# Reading the interface of a minibinder for diguanylate cyclase VdcA

Target, VdcA from Sulfoacidibacillus ferrooxidans (possibly a single domain): MLAMFDLDHFKALNDTQGHDAGDQLLQRIVRHVQQSMRDYDVVARLGGDEFVLIFEQCSCHIGVKNRLEQVMQGLDLSQEGVTITMGVVCYPAMGDSLAALLAKADELLYRGKGNGRNQMVLWEGVIS

Starting binder, 64 residues: SRREAMLRTRTPFYRDFMRTNRDRRAGRQARRYYNRMAAAGTPRAFSANAGELLAVMSRAIKAQ

Structure prediction before any mutation:
């Protein structure tokens, strides 16, 4: 499973509380995600507020949604006014090249932003 | 082994990236992280290098 996410309203956080506050939030998110990850699971920051996750040993439907909810559990962003929008793809079912998986995840992420943000969109168009 | 199984799931991403990538600097960085990931002796070291590899490849792909 590959997931791509970014932070909703992150620019507003930087504009109102400064870039140091934004950087501290990003570090907190990375630490939280890493603490919730199993051996061989991966998180990568692409720049700014965009992240990619690879989870092993997840089933592609209900299992992946439950796993991502568990990873995000306990991450409270309400004081910063920030939420997370996420696009989720399974491989090899939706492709086996990183470029193809990223393009599909970007599409789902874009749809989640259009649907009101703060949501997880799975490769079958499911709104969480 | 678990490490060998995990390496098998990551190698196709790397191989396809190296075949299609035109950014020579990104290619050199990806090769270094891939080799470190493949040689990793612990799950923690594997995941750290796999994360850097994923970041390099993903950034290069999105920049194109």
């Amino acid at each position: 499973m590959l997931a791509m996410f970014d932070l909703d309203h992150f620019k507003a956080l930087n504009d109102t509380q400064g870039h140091d506050a934004g950087d501290q939030l990003l570090q907190r998110i990375v630490r939280h995600v890493q603490q919730s990850m199993r051996d061989y699971d991966v998180v990568a920051r692409l720049g700014g507020d965009e992240f990619v996750l690879i989870f092993e040993q997840c089933s592609c439907h209900i299992g992946v949604k439950n796993r991502l909810e568990q990873v995000m559990q306990g991450l409270d962003l309400s004081q910063e006014g920030v939420t997370i929008t996420m696009g989720v793809v399974c491989y090899p079912a939706m492709g086996d090249s990183l470029a193809a998986l990223l393009a599909k995840a970007d599409e789902l992420l874009y749809r989640g932003k259009g649907n009101g943000r703060n949501q997880m969109v799975l490769w079958e168009g499911v709104i969480s | 082994s678990r490490r060998e199984a995990m390496l098998r799931t990551r190698t196709p991403f790397y191989r396809d990236f190296m075949r299609t990538n035109r950014d020579r600097r990104a290619g050199r960085q990806a090769r270094r992280y891939y080799n470190r990931m493949a040689a990793a002796g612990t799950p923690r070291a594997f995941s750290a290098n796999a994360g850097e590899l994923l970041a390099v490849m993903s950034r290069a792909i999105k920049a194109q």

The target site spans a loop around Y40, strands carrying V42, A44, L46, V52 and I54, and a helix bearing L98, L102 and D106. The binder meets it with its first and third helices. All structures and effects on binding here come from calculation, not measurement.

Each mutant is made from and compared with the working design, the best so far. Its swaps carry forward only where stated.

## 1. M57I/S58V

In binder helix 3, M57 rests on target L98 and S58 on target L46. What do two β-branched replacements do?

Predicted binding is much weaker. Both contacts persist and V58 adds target L102, but binder R10 and F13 lose contacts. Branching near the backbone may disturb how the helices sit, though neither swap is tested alone.

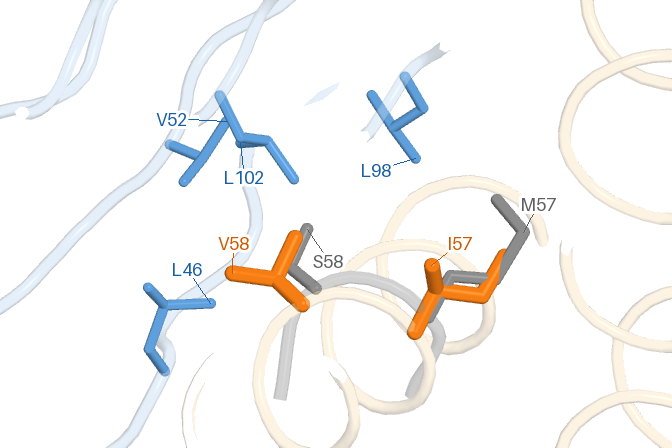
M57I/S58V near target L46, L98 and L102, with old side chains gray, new ones orange and target residues blue. Here and below, any dashes link polar atoms that lie close in one sampled model; the discussion ignores those that don't recur across predictions.

## 2. R2E/F46E

Binder R2 (helix 1) and F46 (helix 3) both lean on target Y40. How do glutamates fare there?

The calculation strongly disfavors them and finds no reliable binding arrangement. Carboxylates are probably poor partners for the tyrosine ring.

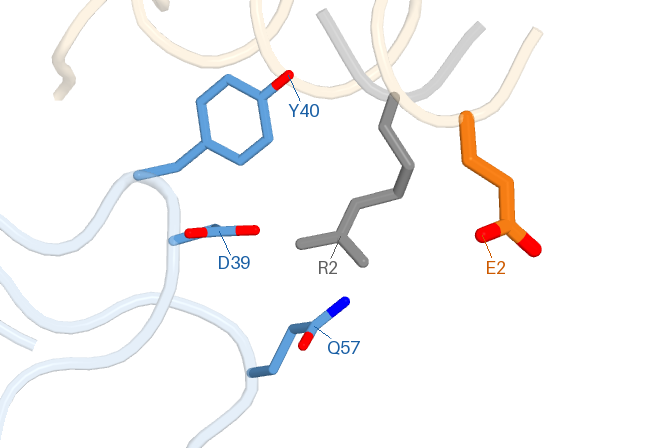
R2E overlaid on the earlier pose, near target D39, Y40 and Q57.

## 3. F13A/S58N

F13 in binder helix 1 nestles among target Y91, D96, S97, L98 and L101, while S58 meets target L46. What follows from alanine and asparagine?

The pair is predicted to destabilize the complex greatly. The binder shifts, with A13 reaching only target L98 and N58 still on target L46. Losing the ring likely leaves a hydrophobic hollow unfilled.

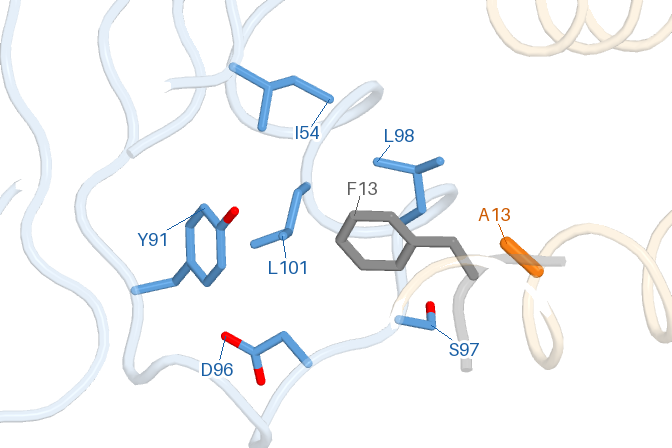
F13A among target Y91, L98 and L101.

## 4. F13W/S58D

What if binder F13, beside target Y91 and L98, grows to tryptophan while S58, on target L46, turns acidic?

Predicted binding is sharply reduced. The binder moves, and W13 lies against target V42, I54 and Y91, making a backbone hydrogen bond to the last. D58 stays on target L46. Charge against leucine, ring bulk or both could be responsible.

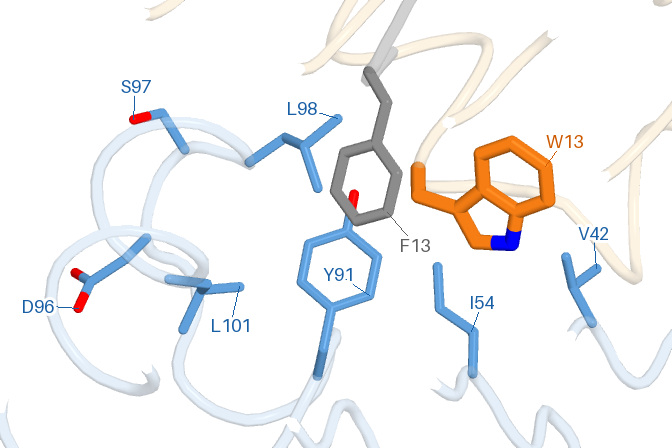
F13W with target V42, I54, Y91 and L98.

## 5. R2V/M6H

In binder helix 1, R2 touches target Y40, and M6 touches target Y40 and E56. How do valine and histidine compare?

Predicted binding is essentially unchanged. Those contacts survive and H6 hydrogen-bonds to target E56, while binder S47 loses its bond to the target D41 backbone. Both positions seem to allow some variety.

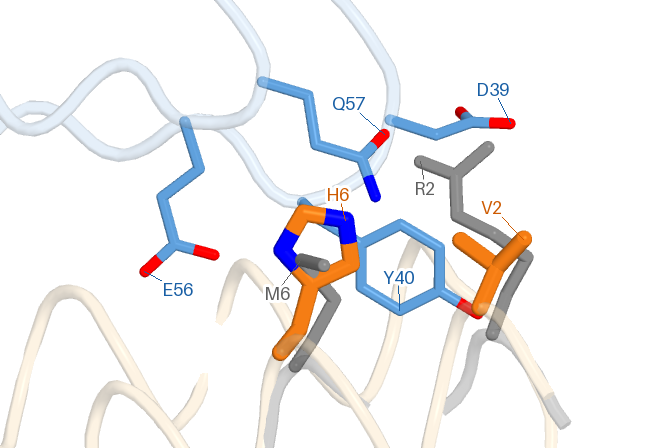
R2V/M6H beside target Y40 and E56.

## 6. M6L/S58T

Binder M6 lies against target Y40 and E56, and S58 against target L46. What comes of two conservative swaps?

The mutant is disfavored by the calculation. L6 keeps its partners, T58 adds target L102, and binder A50 reaches target V42. These contacts do not explain the decline, although threonine shares the β-branching of valine in mutant 1.

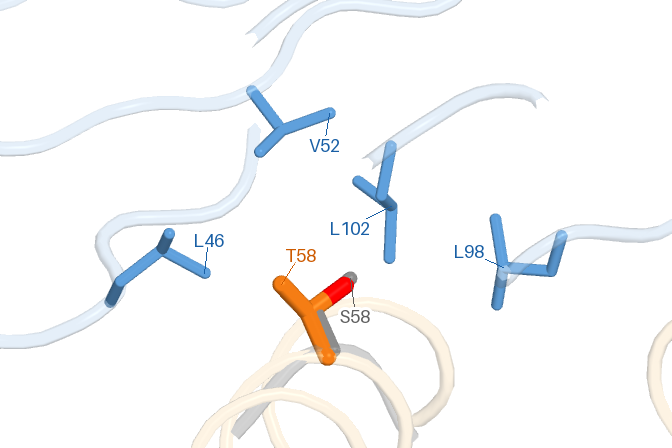
S58T near target L46 and L102.

## 7. R10H/K62N

Binder R10 (helix 1) bonds to the target Y40 backbone and pairs with target E56. K62 (helix 3) touches target M4 and L46 and pairs with target D106. What happens without these salt bridges?

Predicted binding is stronger, and this becomes the working design. H10 settles on target I54, while N62 only grazes target L46. Binder R2 leaves target Y40 for R38, the D39 backbone and a salt bridge with D41. The new packing and this rearrangement may outweigh the lost bridges.

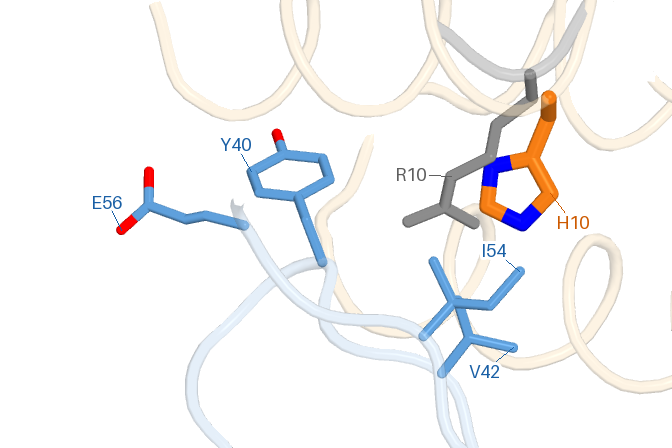
R10H among target Y40, V42, I54 and E56.

## 8. F46Y/A50L

Along binder helix 3, F46 contacts target Y40 and A50 contacts target V42. What does enlarging both do?

It is predicted to destabilize the complex severely. Both keep their partners, but binder R2 gives up target R38, D39 and D41 for Y40 and Q57. Leucine may be too bulky where the helix passes close to the strand.

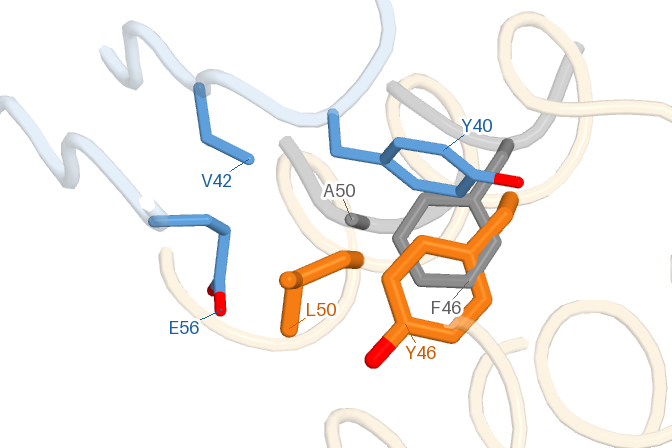
F46Y/A50L against target Y40 and V42.

## 9. F13N/N62S

Binder F13 now sits among target I54, Y91, S97, L98 and L101, and N62 skims target L46. How does a mutant with asparagine and serine fare?

Predicted binding is far weaker, with no dependable placement of the binder. A polar amide in the ring's largely hydrophobic pocket is the likelier cause.

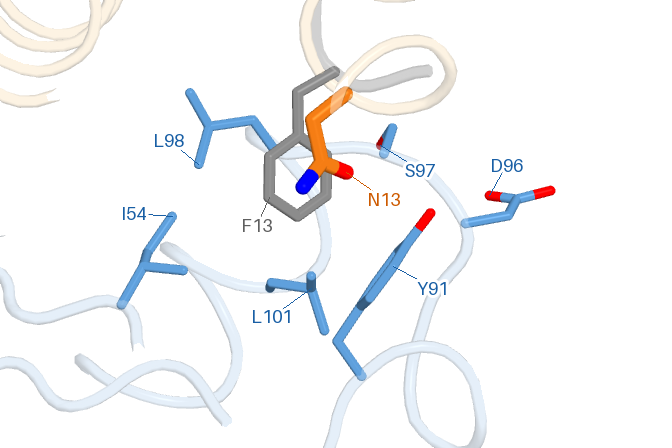
F13N overlaid on the earlier pose, among target I54, Y91, L98 and L101.

## 10. F13G/M57L

Binder F13 occupies that same pocket, sharing target L98 with binder M57. What is the effect of glycine and leucine?

The calculation heavily disfavors the pair, and the binding geometry is uncertain. Glycine probably empties the pocket and loosens helix 1; the part played by M57L is unknown.

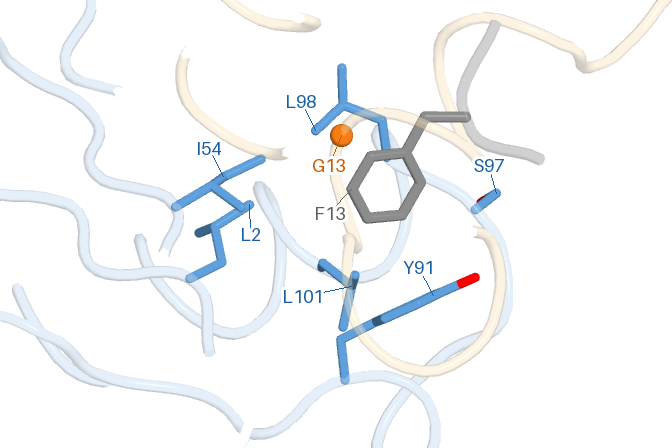
F13G overlaid on the earlier pose, near target I54, L98 and L101.

## 11. P43T/F46I

Early in binder helix 3, P43 touches target D39 and Y40, and F46 also meets that tyrosine. What do threonine and isoleucine bring?

Predicted binding falls steeply, and no trustworthy arrangement emerges. The two rings may give the target loop a shape to rest on that branched side chains cannot match.

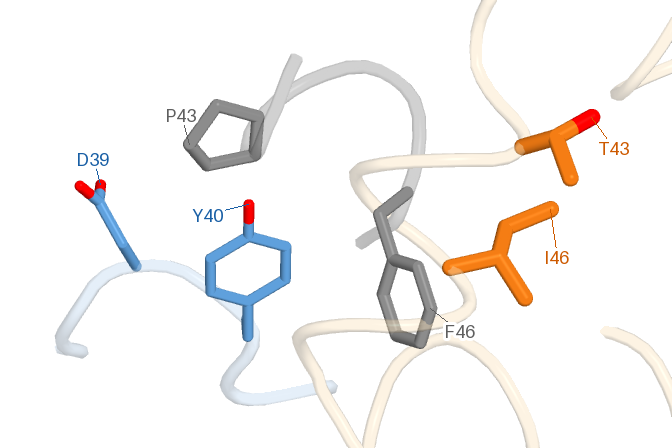
P43T/F46I overlaid on the earlier pose, beside target D39 and Y40.

## 12. R3Q/I61L

Binder R3 (helix 1) touches target Y40, and I61 (helix 3) touches target L98, A99 and L102. How do glutamine and leucine compare?

Predicted binding is reduced. Q3 adds a hydrogen bond to target Y40, but L61 loses target L102. Isoleucine's shape may fit this target helix better.

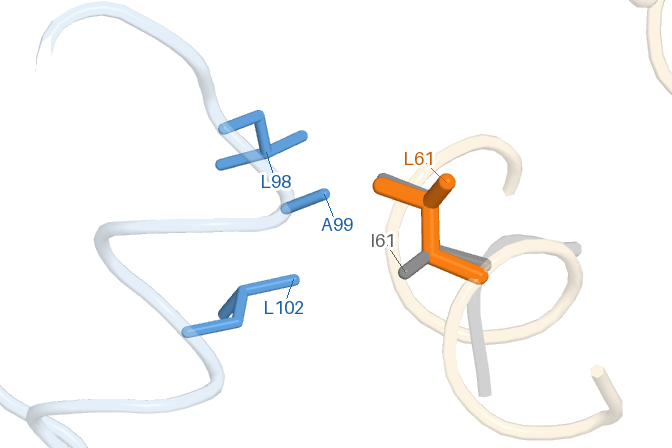
I61L against target L98, A99 and L102.

## 13. L54A/R59S

In binder helix 3, L54 sits among target A44, V52, I54 and L98. R59 lies on target L46 and hydrogen-bonds to the target backbone at R45 and L46. What if both are shortened?

The mutant is strongly disfavored by the calculation, which cannot place it reliably. Alanine presumably covers too little hydrophobic surface, and serine may not reach the strand.

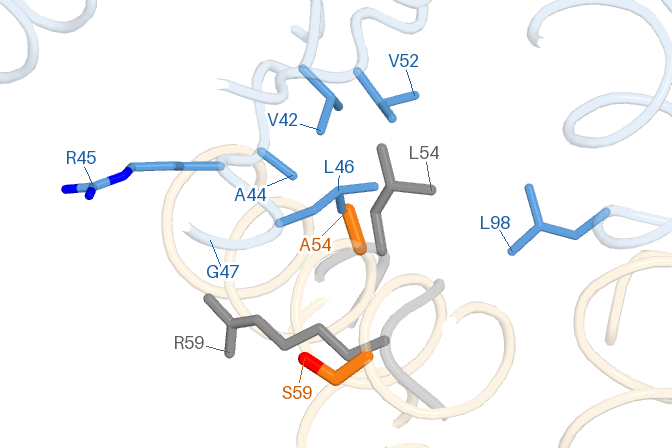
L54A/R59S overlaid on the earlier pose, near target A44, R45, L46 and V52.

## 14. F46I/R59L

Binder F46 meets target Y40, and R59 bonds to the backbone of target R45 and L46. What happens with aliphatic side chains at both?

Predicted binding is much weaker, and the binder's position is unresolved. Leucine cannot make arginine's side-chain hydrogen bonds, and isoleucine lacks the aromatic ring. Either loss could matter.

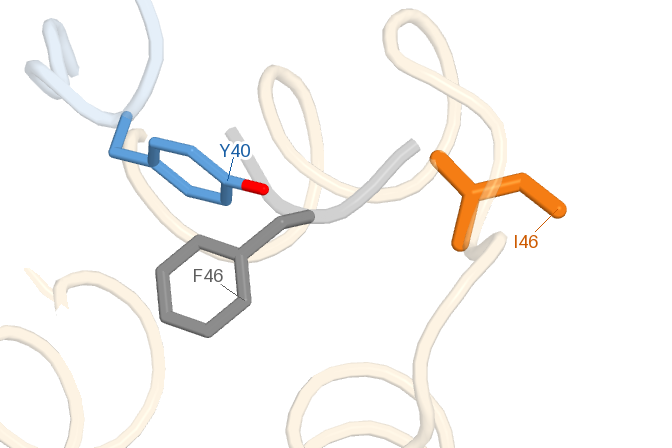
F46I overlaid on the earlier pose, beside target Y40.

## 15. P12S/N62K

Binder P12 (helix 1) only brushes target Y91, as N62 does target L46. What follows from introducing serine and restoring lysine?

These swaps are predicted to stabilize the complex, and both enter the working design. K62 rests on target L46 and regains its salt bridge with target D106. S12 grazes target D96, and binder F13 loses target Y91. The bridge may help, as may removing a proline from a helix.

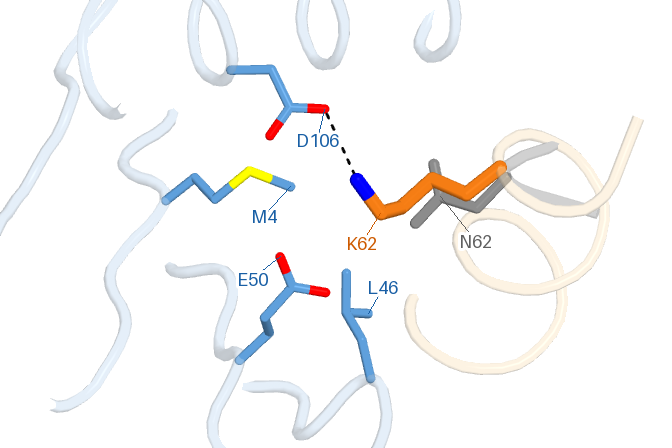
N62K near target L46, E50 and D106.

## 16. R2H/F13W

Binder R2 engages target R38, D39, D41 and E56, while F13 contacts target I54, S97, L98 and L101. What do histidine and tryptophan do here?

Predicted binding stays about level. H2 hydrogen-bonds to target D41 and the D39 backbone, and W13 keeps the pocket contacts while adding target Y91. This casts suspicion on S58D in mutant 4, though the surrounding binder sequence also differs.

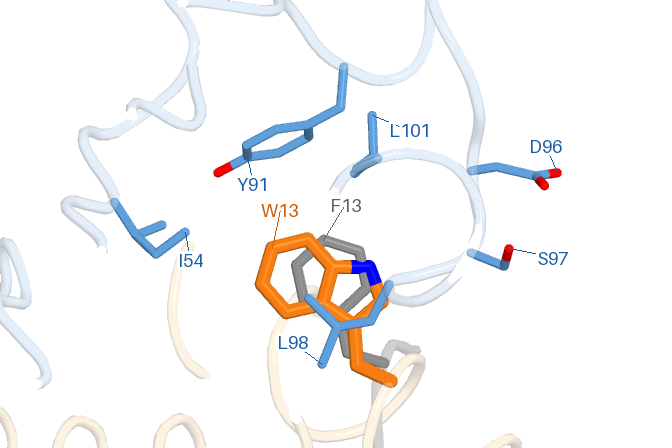
F13W among target I54, Y91, L98 and L101.

## 17. L54V/S58N

Binder L54 touches target A44, V52, I54 and L98, and S58 touches target L46. How do valine and asparagine fare?

The calculation shows no clear preference. V54 retains only target A44 and I54, while N58 adds target L102. A somewhat smaller hydrophobic residue seems acceptable, and tolerance of N58 points toward F13A as the trouble in mutant 3.

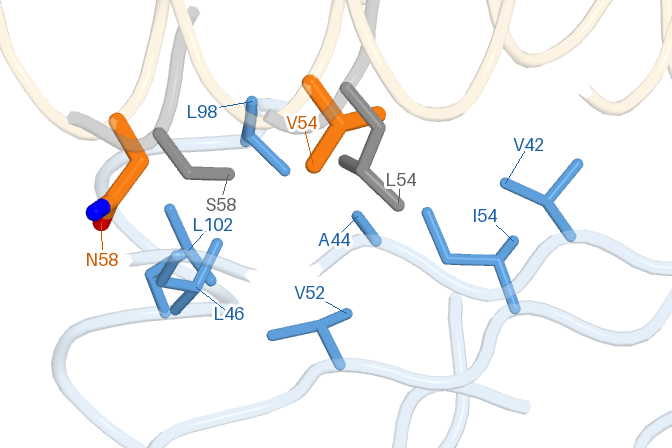
L54V/S58N near target A44, L46, I54 and L102.

## 18. D16L/L54E

Binder D16 (helix 1) scarcely reaches target S97, while L54 covers the patch around target A44 and V52. What if acid and leucine trade places, with glutamate as the acid?

Predicted binding is greatly reduced, with no credible docked structure. Burying a charge at binder position 54 is the likeliest reason.

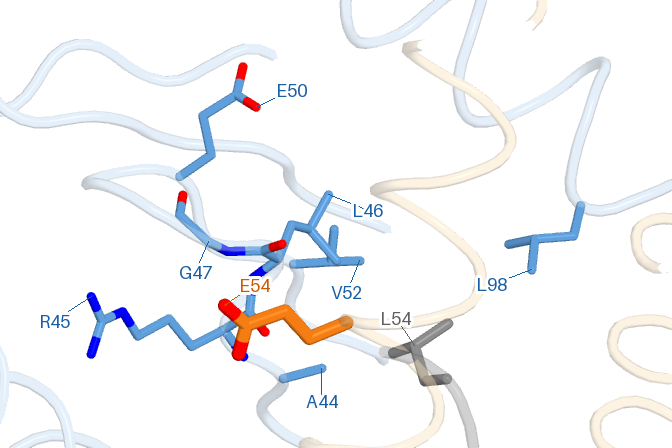
L54E overlaid on the earlier pose, near target A44, V52 and L98.

## 19. F46Y/K62E

Binder F46 contacts target Y40, and K62 lies on target L46 and pairs with target D106. What do an added hydroxyl and a reversed charge do?

Predicted binding is roughly unchanged. Y46 stays on target Y40, while E62 loses the bridge and sits near the like-charged target E50. The bridge therefore seems dispensable, hinting that P12S mattered in mutant 15. Likewise, A50L becomes the main suspect in mutant 8.

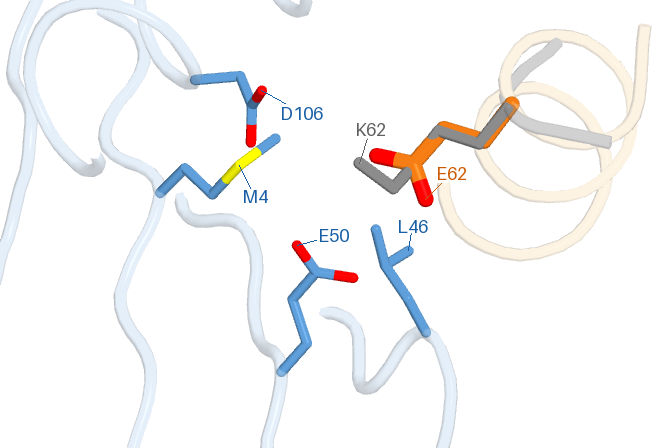
K62E near target L46, E50 and D106.

## The final design

Mutant 15 is the best overall, with stronger predicted binding than the start. Its net change is R10H/P12S, since position 62 returns to lysine.

Final sequence: SRREAMLRTHTSFYRDFMRTNRDRRAGRQARRYYNRMAAAGTPRAFSANAGELLAVMSRAIKAQ

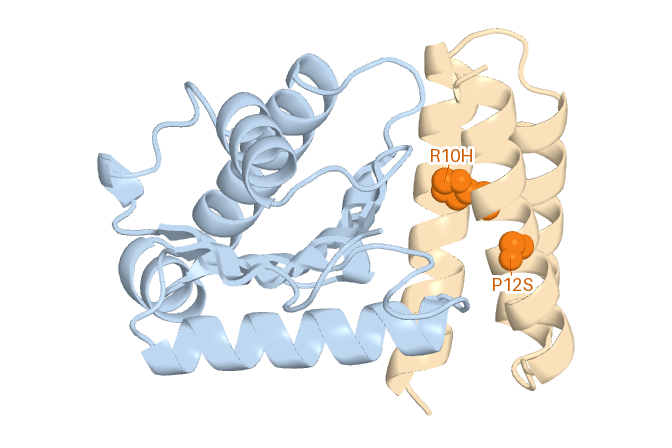
The final complex, with the target pale blue, the binder pale orange and the R10H/P12S side chains as orange spheres.

## What this target wants

Because the swaps come in pairs, lessons about single positions are inferences. The predictions favor a hydrophobic center: phenylalanine or tryptophan at binder position 13, facing target L98 and L101, and leucine or valine at 54, facing target A44 and I54. Binder M57 and I61 extend this cover along the target helix.

Around target Y40, they favor binder P43 and an aromatic residue at 46, with R59 bonding to the target strand backbone further along. Histidine at binder position 10 and serine at 12 accompany the predicted gains, while 2, 6 and 62 accept some variety.

The calculations argue against small or polar residues at binder position 13, alanine or glutamate at 54, loss of the ring at 46, bulk at 50, and acidic or β-branched side chains at 58.